Biochemist: The target is an SCP2 domain-containing protein from Anaerolineae: MVNLPNIEMRGVEMEKITVKNLVKILPKAFLPEKAKGITATIGIHAEGEGGGDWVIKIQDGQCEVIEGLQADTDLYLASDTQTIMDVFTGKLDGMRAFMKGDIQFKGNMGIAMKLSKLFSTDKNLLNDL

The starting nanobody, numbered sequentially, is: QVQLQESGGGLVQAGGSLRLSCAASGRTSSLRTMGWFRQAPGKEREFVAAVILSDGSTYYADSVKGRFTISRDNAKNTVFLQMNSLKPEDTAVYYCAGSGLKKPSRHPIGYQYWGKGTQVTVSS

Structural biologist: All the structures and binding effects here are predicted, not measured.

Biochemist: With K to R at position 102 and I to L at 109, both in CDR3, does the binder attach better?

Structural biologist: No, it is predicted to attach about as before. R102 keeps lysine's salt bridge to target D102 and adds a hydrogen bond to target K100's backbone. L109 still lies against target H45, L69 and Y76 but loses A78. The starting design remains the baseline.

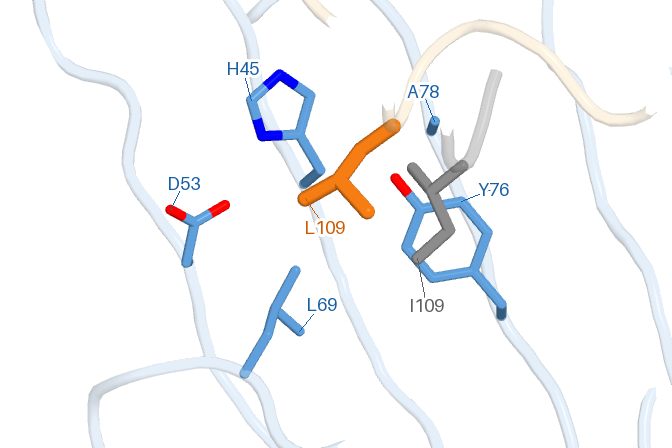
I to L at 109, with the old side chain gray, the new one orange, and target residues including H45, L69 and Y76 blue. Dashes in these pictures mark polar contacts in a single prediction; the text counts only contacts that most of the models share.

Biochemist: Does L to G at 101 with Q to L at 112 enhance affinity?

Structural biologist: No, predicted affinity is greatly diminished, and no reliable pose emerges. Binder L101 rests on target I103 and Q104, while Q112 only grazes Q104. Glycine removes that packing and loosens CDR3, the likelier cause.

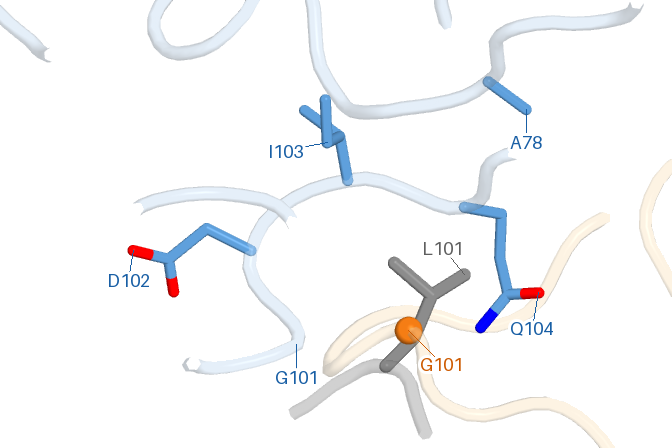
L to G at 101, near target I103 and Q104.

Biochemist: How does I to L at 109 with Q to I at 112 compare with the baseline?

Structural biologist: It far outperforms it in the predictions and becomes the new baseline. I112 packs against target Y76, Q104 and K106 and hydrogen-bonds to K106 through its backbone. The backbones of binder L109 and G100 bond to target Y76 and Q104, respectively. A nonpolar side chain plausibly suits the tyrosine ring and lysine's hydrocarbon stem, though neither mutation is tested alone.

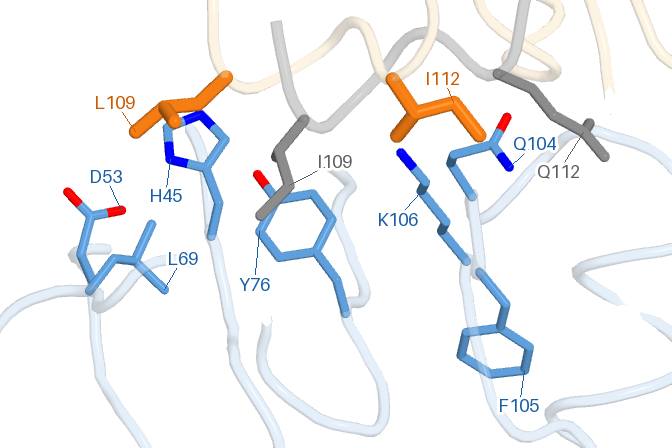
I to L at 109 and Q to I at 112, near target H45, L69, Y76, Q104 and K106.

Biochemist: What would you expect from T to N at 33, in CDR1, with K to R at 102?

Structural biologist: Probably much weaker binding. Neither residue at 33 holds a steady contact. The pose shifts, and R102 keeps the salt bridge to target D102 but trades G101 for D80 and T83. Binder R32 loses target M99 and G101, and binder L101 loses I103, which may outweigh the new contacts.

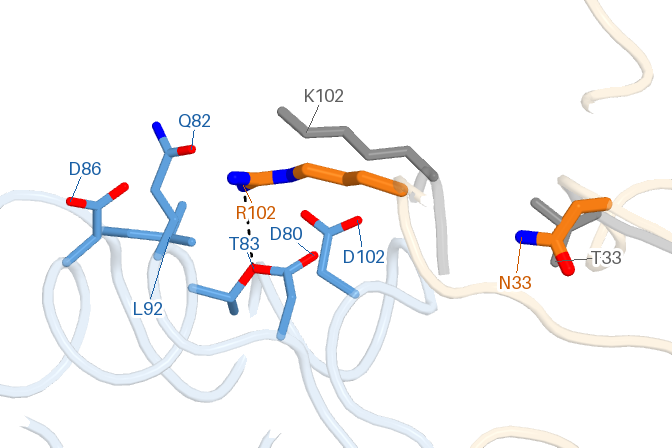
K to R at 102 and T to N at 33, with the old binder overlaid on the new pose near target D80, T83 and D102.

Biochemist: Evaluate G to P at 100, L to P at 109 and G to P at 110.

Structural biologist: Predicted affinity decreases sharply, with no dependable pose. In the baseline, binder G100 and L109 bond to the target through their backbones. Proline lacks a backbone NH and restricts the chain, so these substitutions plausibly distort CDR3.

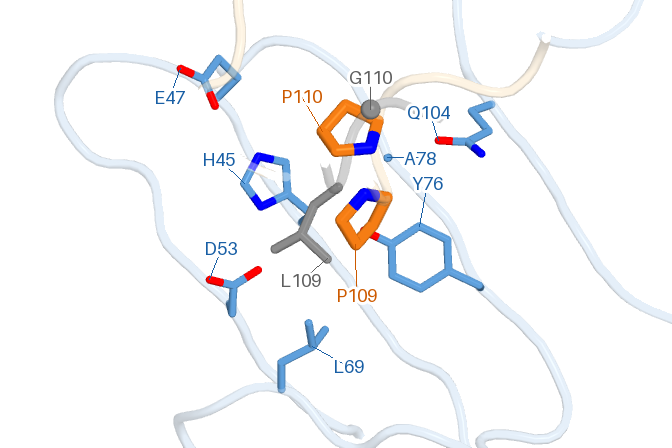
L to P at 109 and G to P at 110, near target H45, E47, L69 and Y76.

Biochemist: After L to Q at 109 and G to T at 110, does it attach better?

Structural biologist: No, it is predicted to attach far less well. Q109 keeps leucine's contacts with target H45, L69 and Y76, and T110 only brushes the surface, so the contacts don't explain it. A polar amide may suit target L69 poorly, or the loop may need glycine's flexibility.

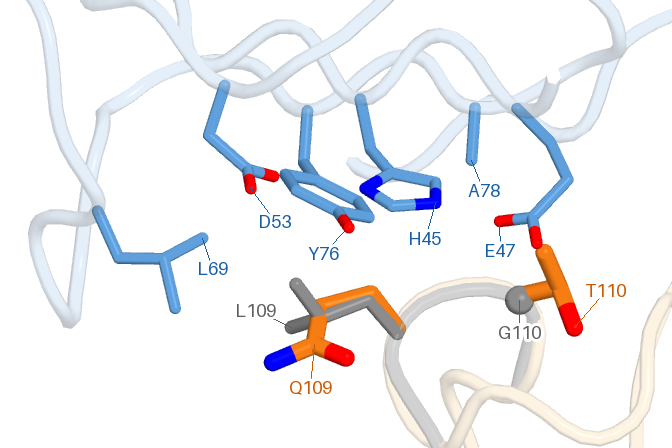
L to Q at 109 and G to T at 110, near target H45, L69, Y76 and A78.

Biochemist: Is affinity enhanced by L to I at 101, S to T at 105 and L to F at 109?

Structural biologist: No, computed affinity is greatly diminished, and the pose is uncertain. The original residues meet target I103 and Q104, E47, and H45 and L69, respectively. Branching near the backbone or a bulky ring could upset that fit, but the effects cannot be separated.

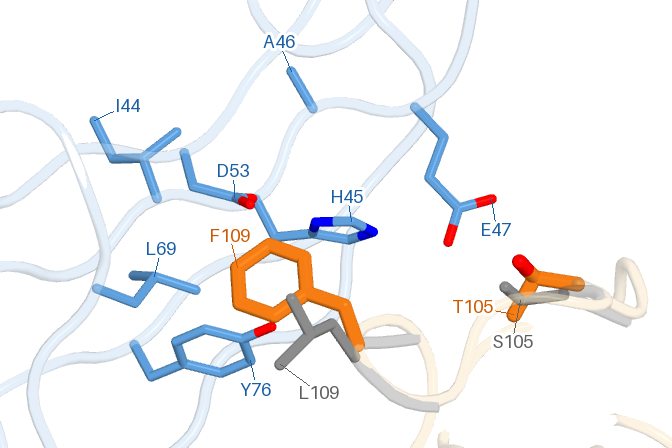
L to F at 109 and S to T at 105, overlaid on the baseline pose near target H45, E47 and L69.

Biochemist: How does S to G at 99 with K to R at 102 compare?

Structural biologist: It falls short of the baseline in the predictions. Position 99 still only grazes target Q104, and R102 reproduces lysine's contacts. Packing on target Y76 passes from binder I112 to L109, which hardly explains the drop.

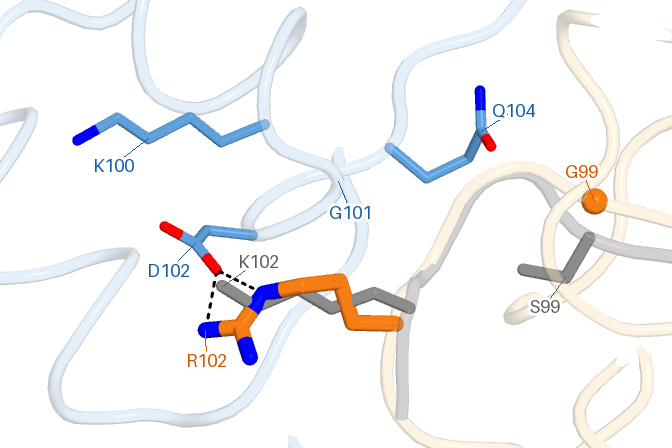
K to R at 102 and S to G at 99, near target G101, D102 and Q104.

Biochemist: What should T to N at 33, K to R at 102 and L to I at 109 do to binding?

Structural biologist: Probably weaken it greatly, and the complex cannot be placed with confidence. The first two already fare badly together, so isoleucine, replacing the leucine against target H45 and L69, need not be responsible.

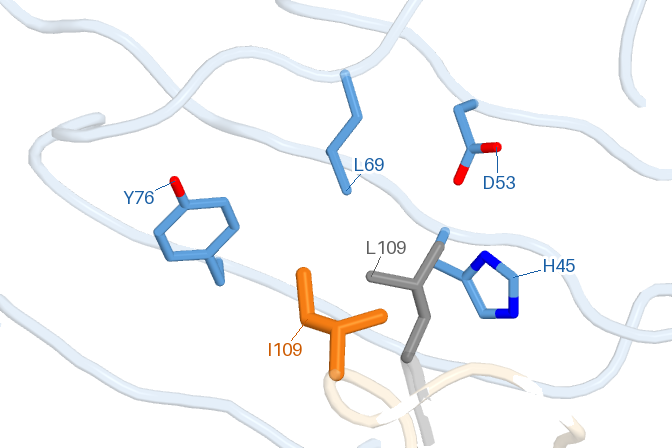
L to I at 109, near target H45, L69 and Y76.

Biochemist: Evaluate T to N at 33 with S to G at 99.

Structural biologist: Predicted affinity decreases, with no contact change to explain it. Position 33 stays off the interface and 99 still skims target Q104. Both mutants with G99 lose ground, so serine may help shape CDR3.

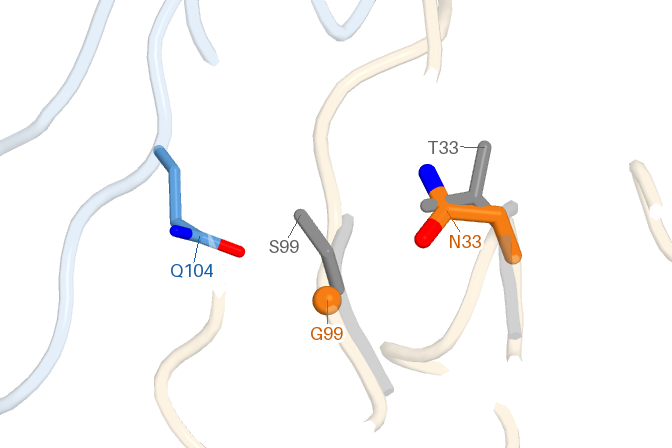
S to G at 99 and T to N at 33, with target Q104.

Biochemist: Does it attach better with S to D at 99, S to N at 105 and L to Y at 109?

Structural biologist: No, about as before in the predictions, so the baseline stays. D99 hydrogen-bonds to target Q104, and N105 bonds to target H45 where serine bonded to E47. Y109 leaves H45 and spreads over target L69, Q70, A71 and Y76. Binder G100 loses its bond to Q104 and I112 its packing on Y76, so gains and losses may cancel.

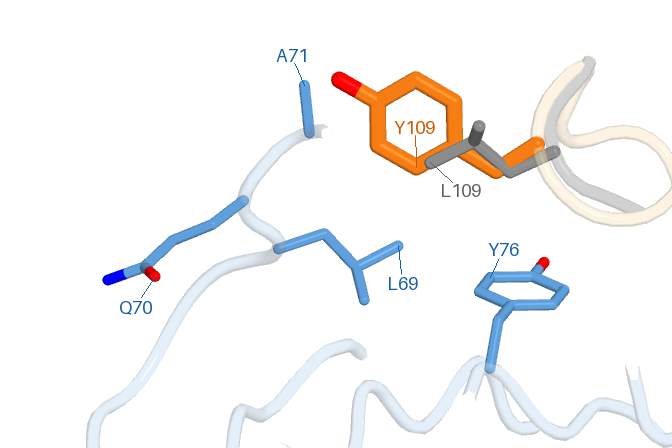
L to Y at 109, with the old binder overlaid on the new pose near target L69, Q70, A71 and Y76.

Biochemist: Does R to K at 32 with I to L at 112 enhance affinity?

Structural biologist: No, predicted affinity is diminished. K32 still touches target G101 but lacks arginine's hydrogen bond to the M99 backbone. L112 keeps isoleucine's packing but loses the backbone bond to target K106. Either loss could matter, despite new bonds from binder S99 and G110 to target Q104.

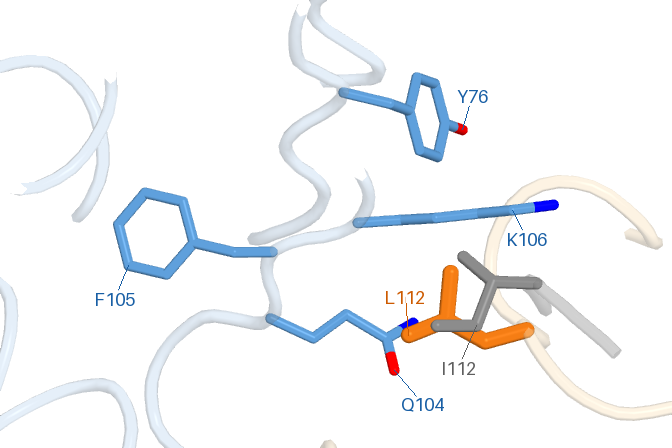
I to L at 112, near target Y76, Q104 and K106.

Biochemist: How does the mutant with S to R at 54, G to L at 100 and I to Y at 112 compare?

Structural biologist: It is predicted to fall far short. Position 54, in CDR2, has no lasting contact either way. L100 keeps the backbone bond to target Q104 and adds packing on F98, but Y112 loses target Y76 and the bond to K106. The ring may fit poorly there, or leucine may strain the loop.

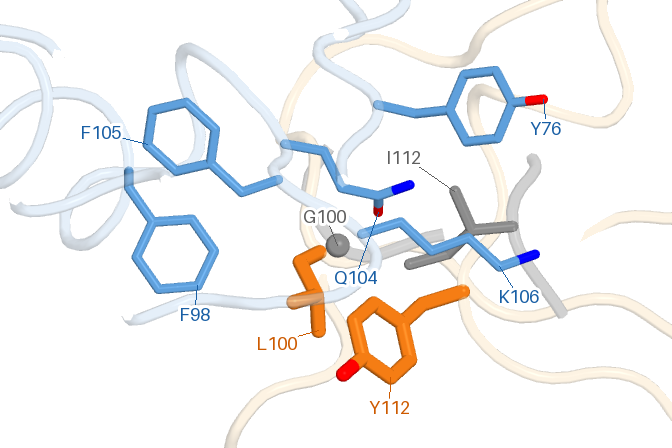
I to Y at 112 and G to L at 100, near target Y76, F98, Q104 and K106.

Biochemist: What do you expect from S to H at 99, K to R at 102 and L to V at 109?

Structural biologist: Probably far weaker binding, without a trustworthy pose. Valine may be too short to cover target H45 and L69 as leucine does, and histidine could crowd target Q104. Both ideas are inferences.

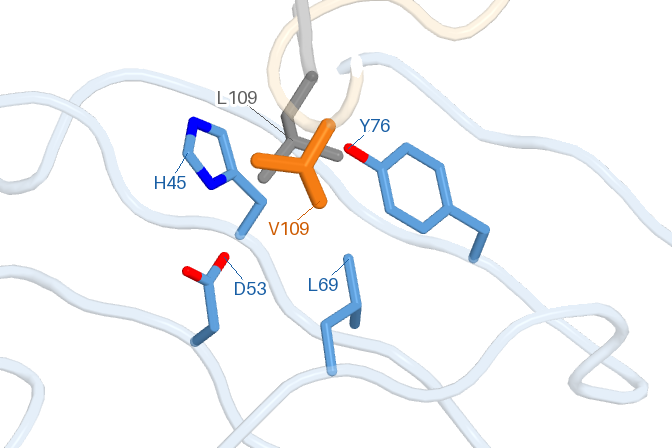
L to V at 109, near target H45, L69 and Y76.

Biochemist: Evaluate L to A at 101, K to E at 102 and S to R at 105.

Structural biologist: Computed affinity decreases steeply, and no convincing pose forms. Alanine offers little to target I103, glutamate puts a negative charge where lysine paired with target D102, and arginine is far larger than the serine bonded to target E47. Any could contribute.

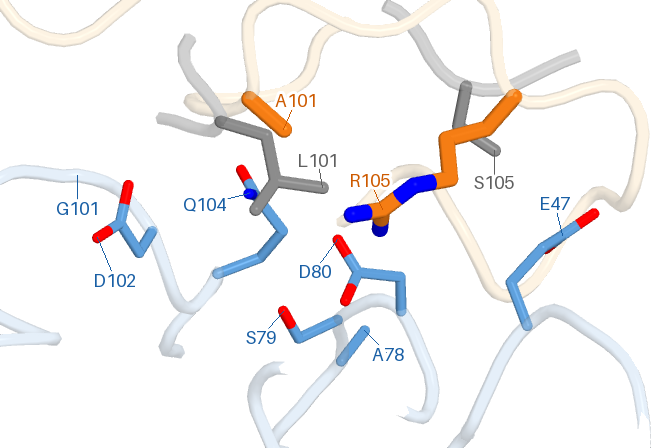
L to A at 101 and S to R at 105, near target E47, D102 and Q104.

Biochemist: With R to Q at 32, L to Y at 101 and S to N at 105, does it attach better?

Structural biologist: Yes, it is predicted to attach better, and it becomes the baseline. The pose shifts and Q32 leaves the interface. Y101 keeps the packing on target I103 and Q104, while N105 exchanges serine's bond to E47 for bonds to target H45, Y76 and Q104. An amide both donates and accepts hydrogen bonds, which may suit that polar cluster. Binder K102 loses its salt bridge to target D102, whose backbone now bonds to binder K103.

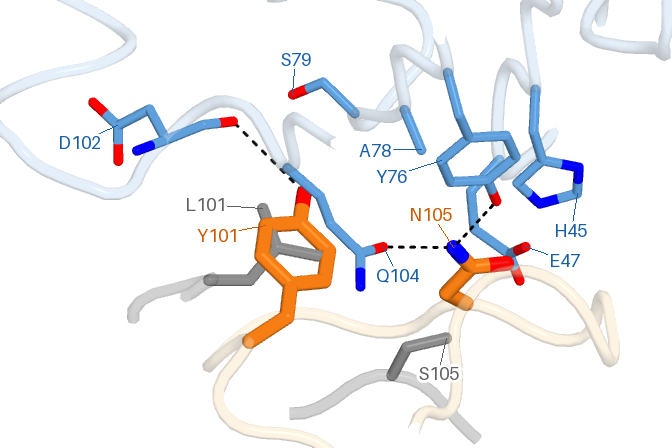
L to Y at 101 and S to N at 105, near target H45, E47, Y76 and Q104.

Biochemist: Is affinity enhanced by Y to L at 101 with N to S at 105?

Structural biologist: No, predicted affinity is greatly diminished. The pose shifts again. L101 still packs on target I103 and Q104 and adds S79, but S105 bonds only to E47, and binder K103 lets go of target D102. With Q32 retained, this points to Y101, N105 or both as the source of the previous gain.

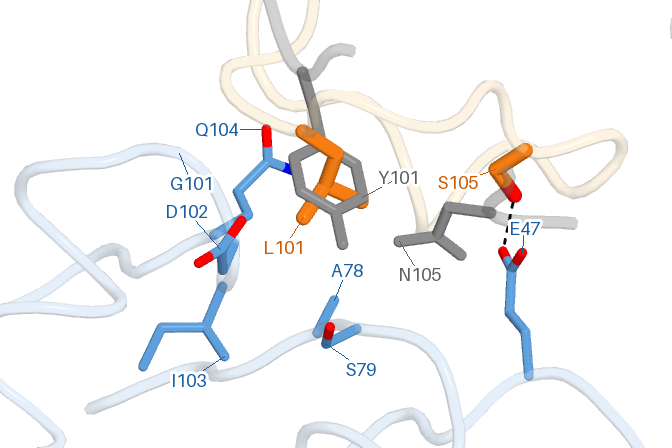
Y to L at 101 and N to S at 105, near target E47, S79, I103 and Q104.

Biochemist: Which design is best overall?

Structural biologist: The one carrying Q32, Y101, N105, L109 and I112, predicted to bind far better than the start: QVQLQESGGGLVQAGGSLRLSCAASGRTSSLQTMGWFRQAPGKEREFVAAVILSDGSTYYADSVKGRFTISRDNAKNTVFLQMNSLKPEDTAVYYCAGSGYKKPNRHPLGYIYWGKGTQVTVSS

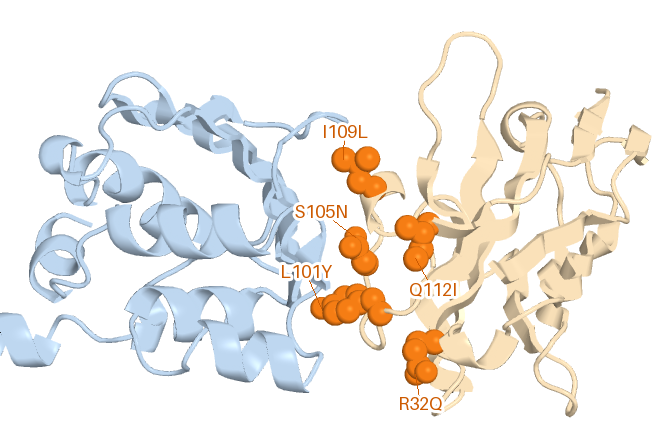
The final complex, with the target pale blue, the binder pale orange and side chains that differ from the start as orange spheres.

Biochemist: What does this target want from a binder?

Structural biologist: The predictions favor an interface carried by CDR3. They favor a large side chain at 101, here tyrosine, against target I103 and Q104, together with asparagine at 105 bonding to target H45, Y76 and Q104. Positive charges meet the acidic residues, with binder K103 pairing with target D80 and binder R106 with E47. Binder K102 bonds to target K100's backbone, and binder H107 rests on H45 and L69.

At 109 they favor leucine against target L69, A71 and Y76, though tyrosine is tolerated in one combination. Glycine at 110 bonds to target Q104 through its backbone. Isoleucine at 112 accompanies the large gain, although it is not among the final pose's main contacts.

They disfavor prolines at 100, 109 and 110, tiny side chains at 101, glutamate at 102, glycine at 99 and asparagine at 33, and no mutant with arginine at 102 improves. Every mutant combines changes, so these warnings apply most firmly to those combinations.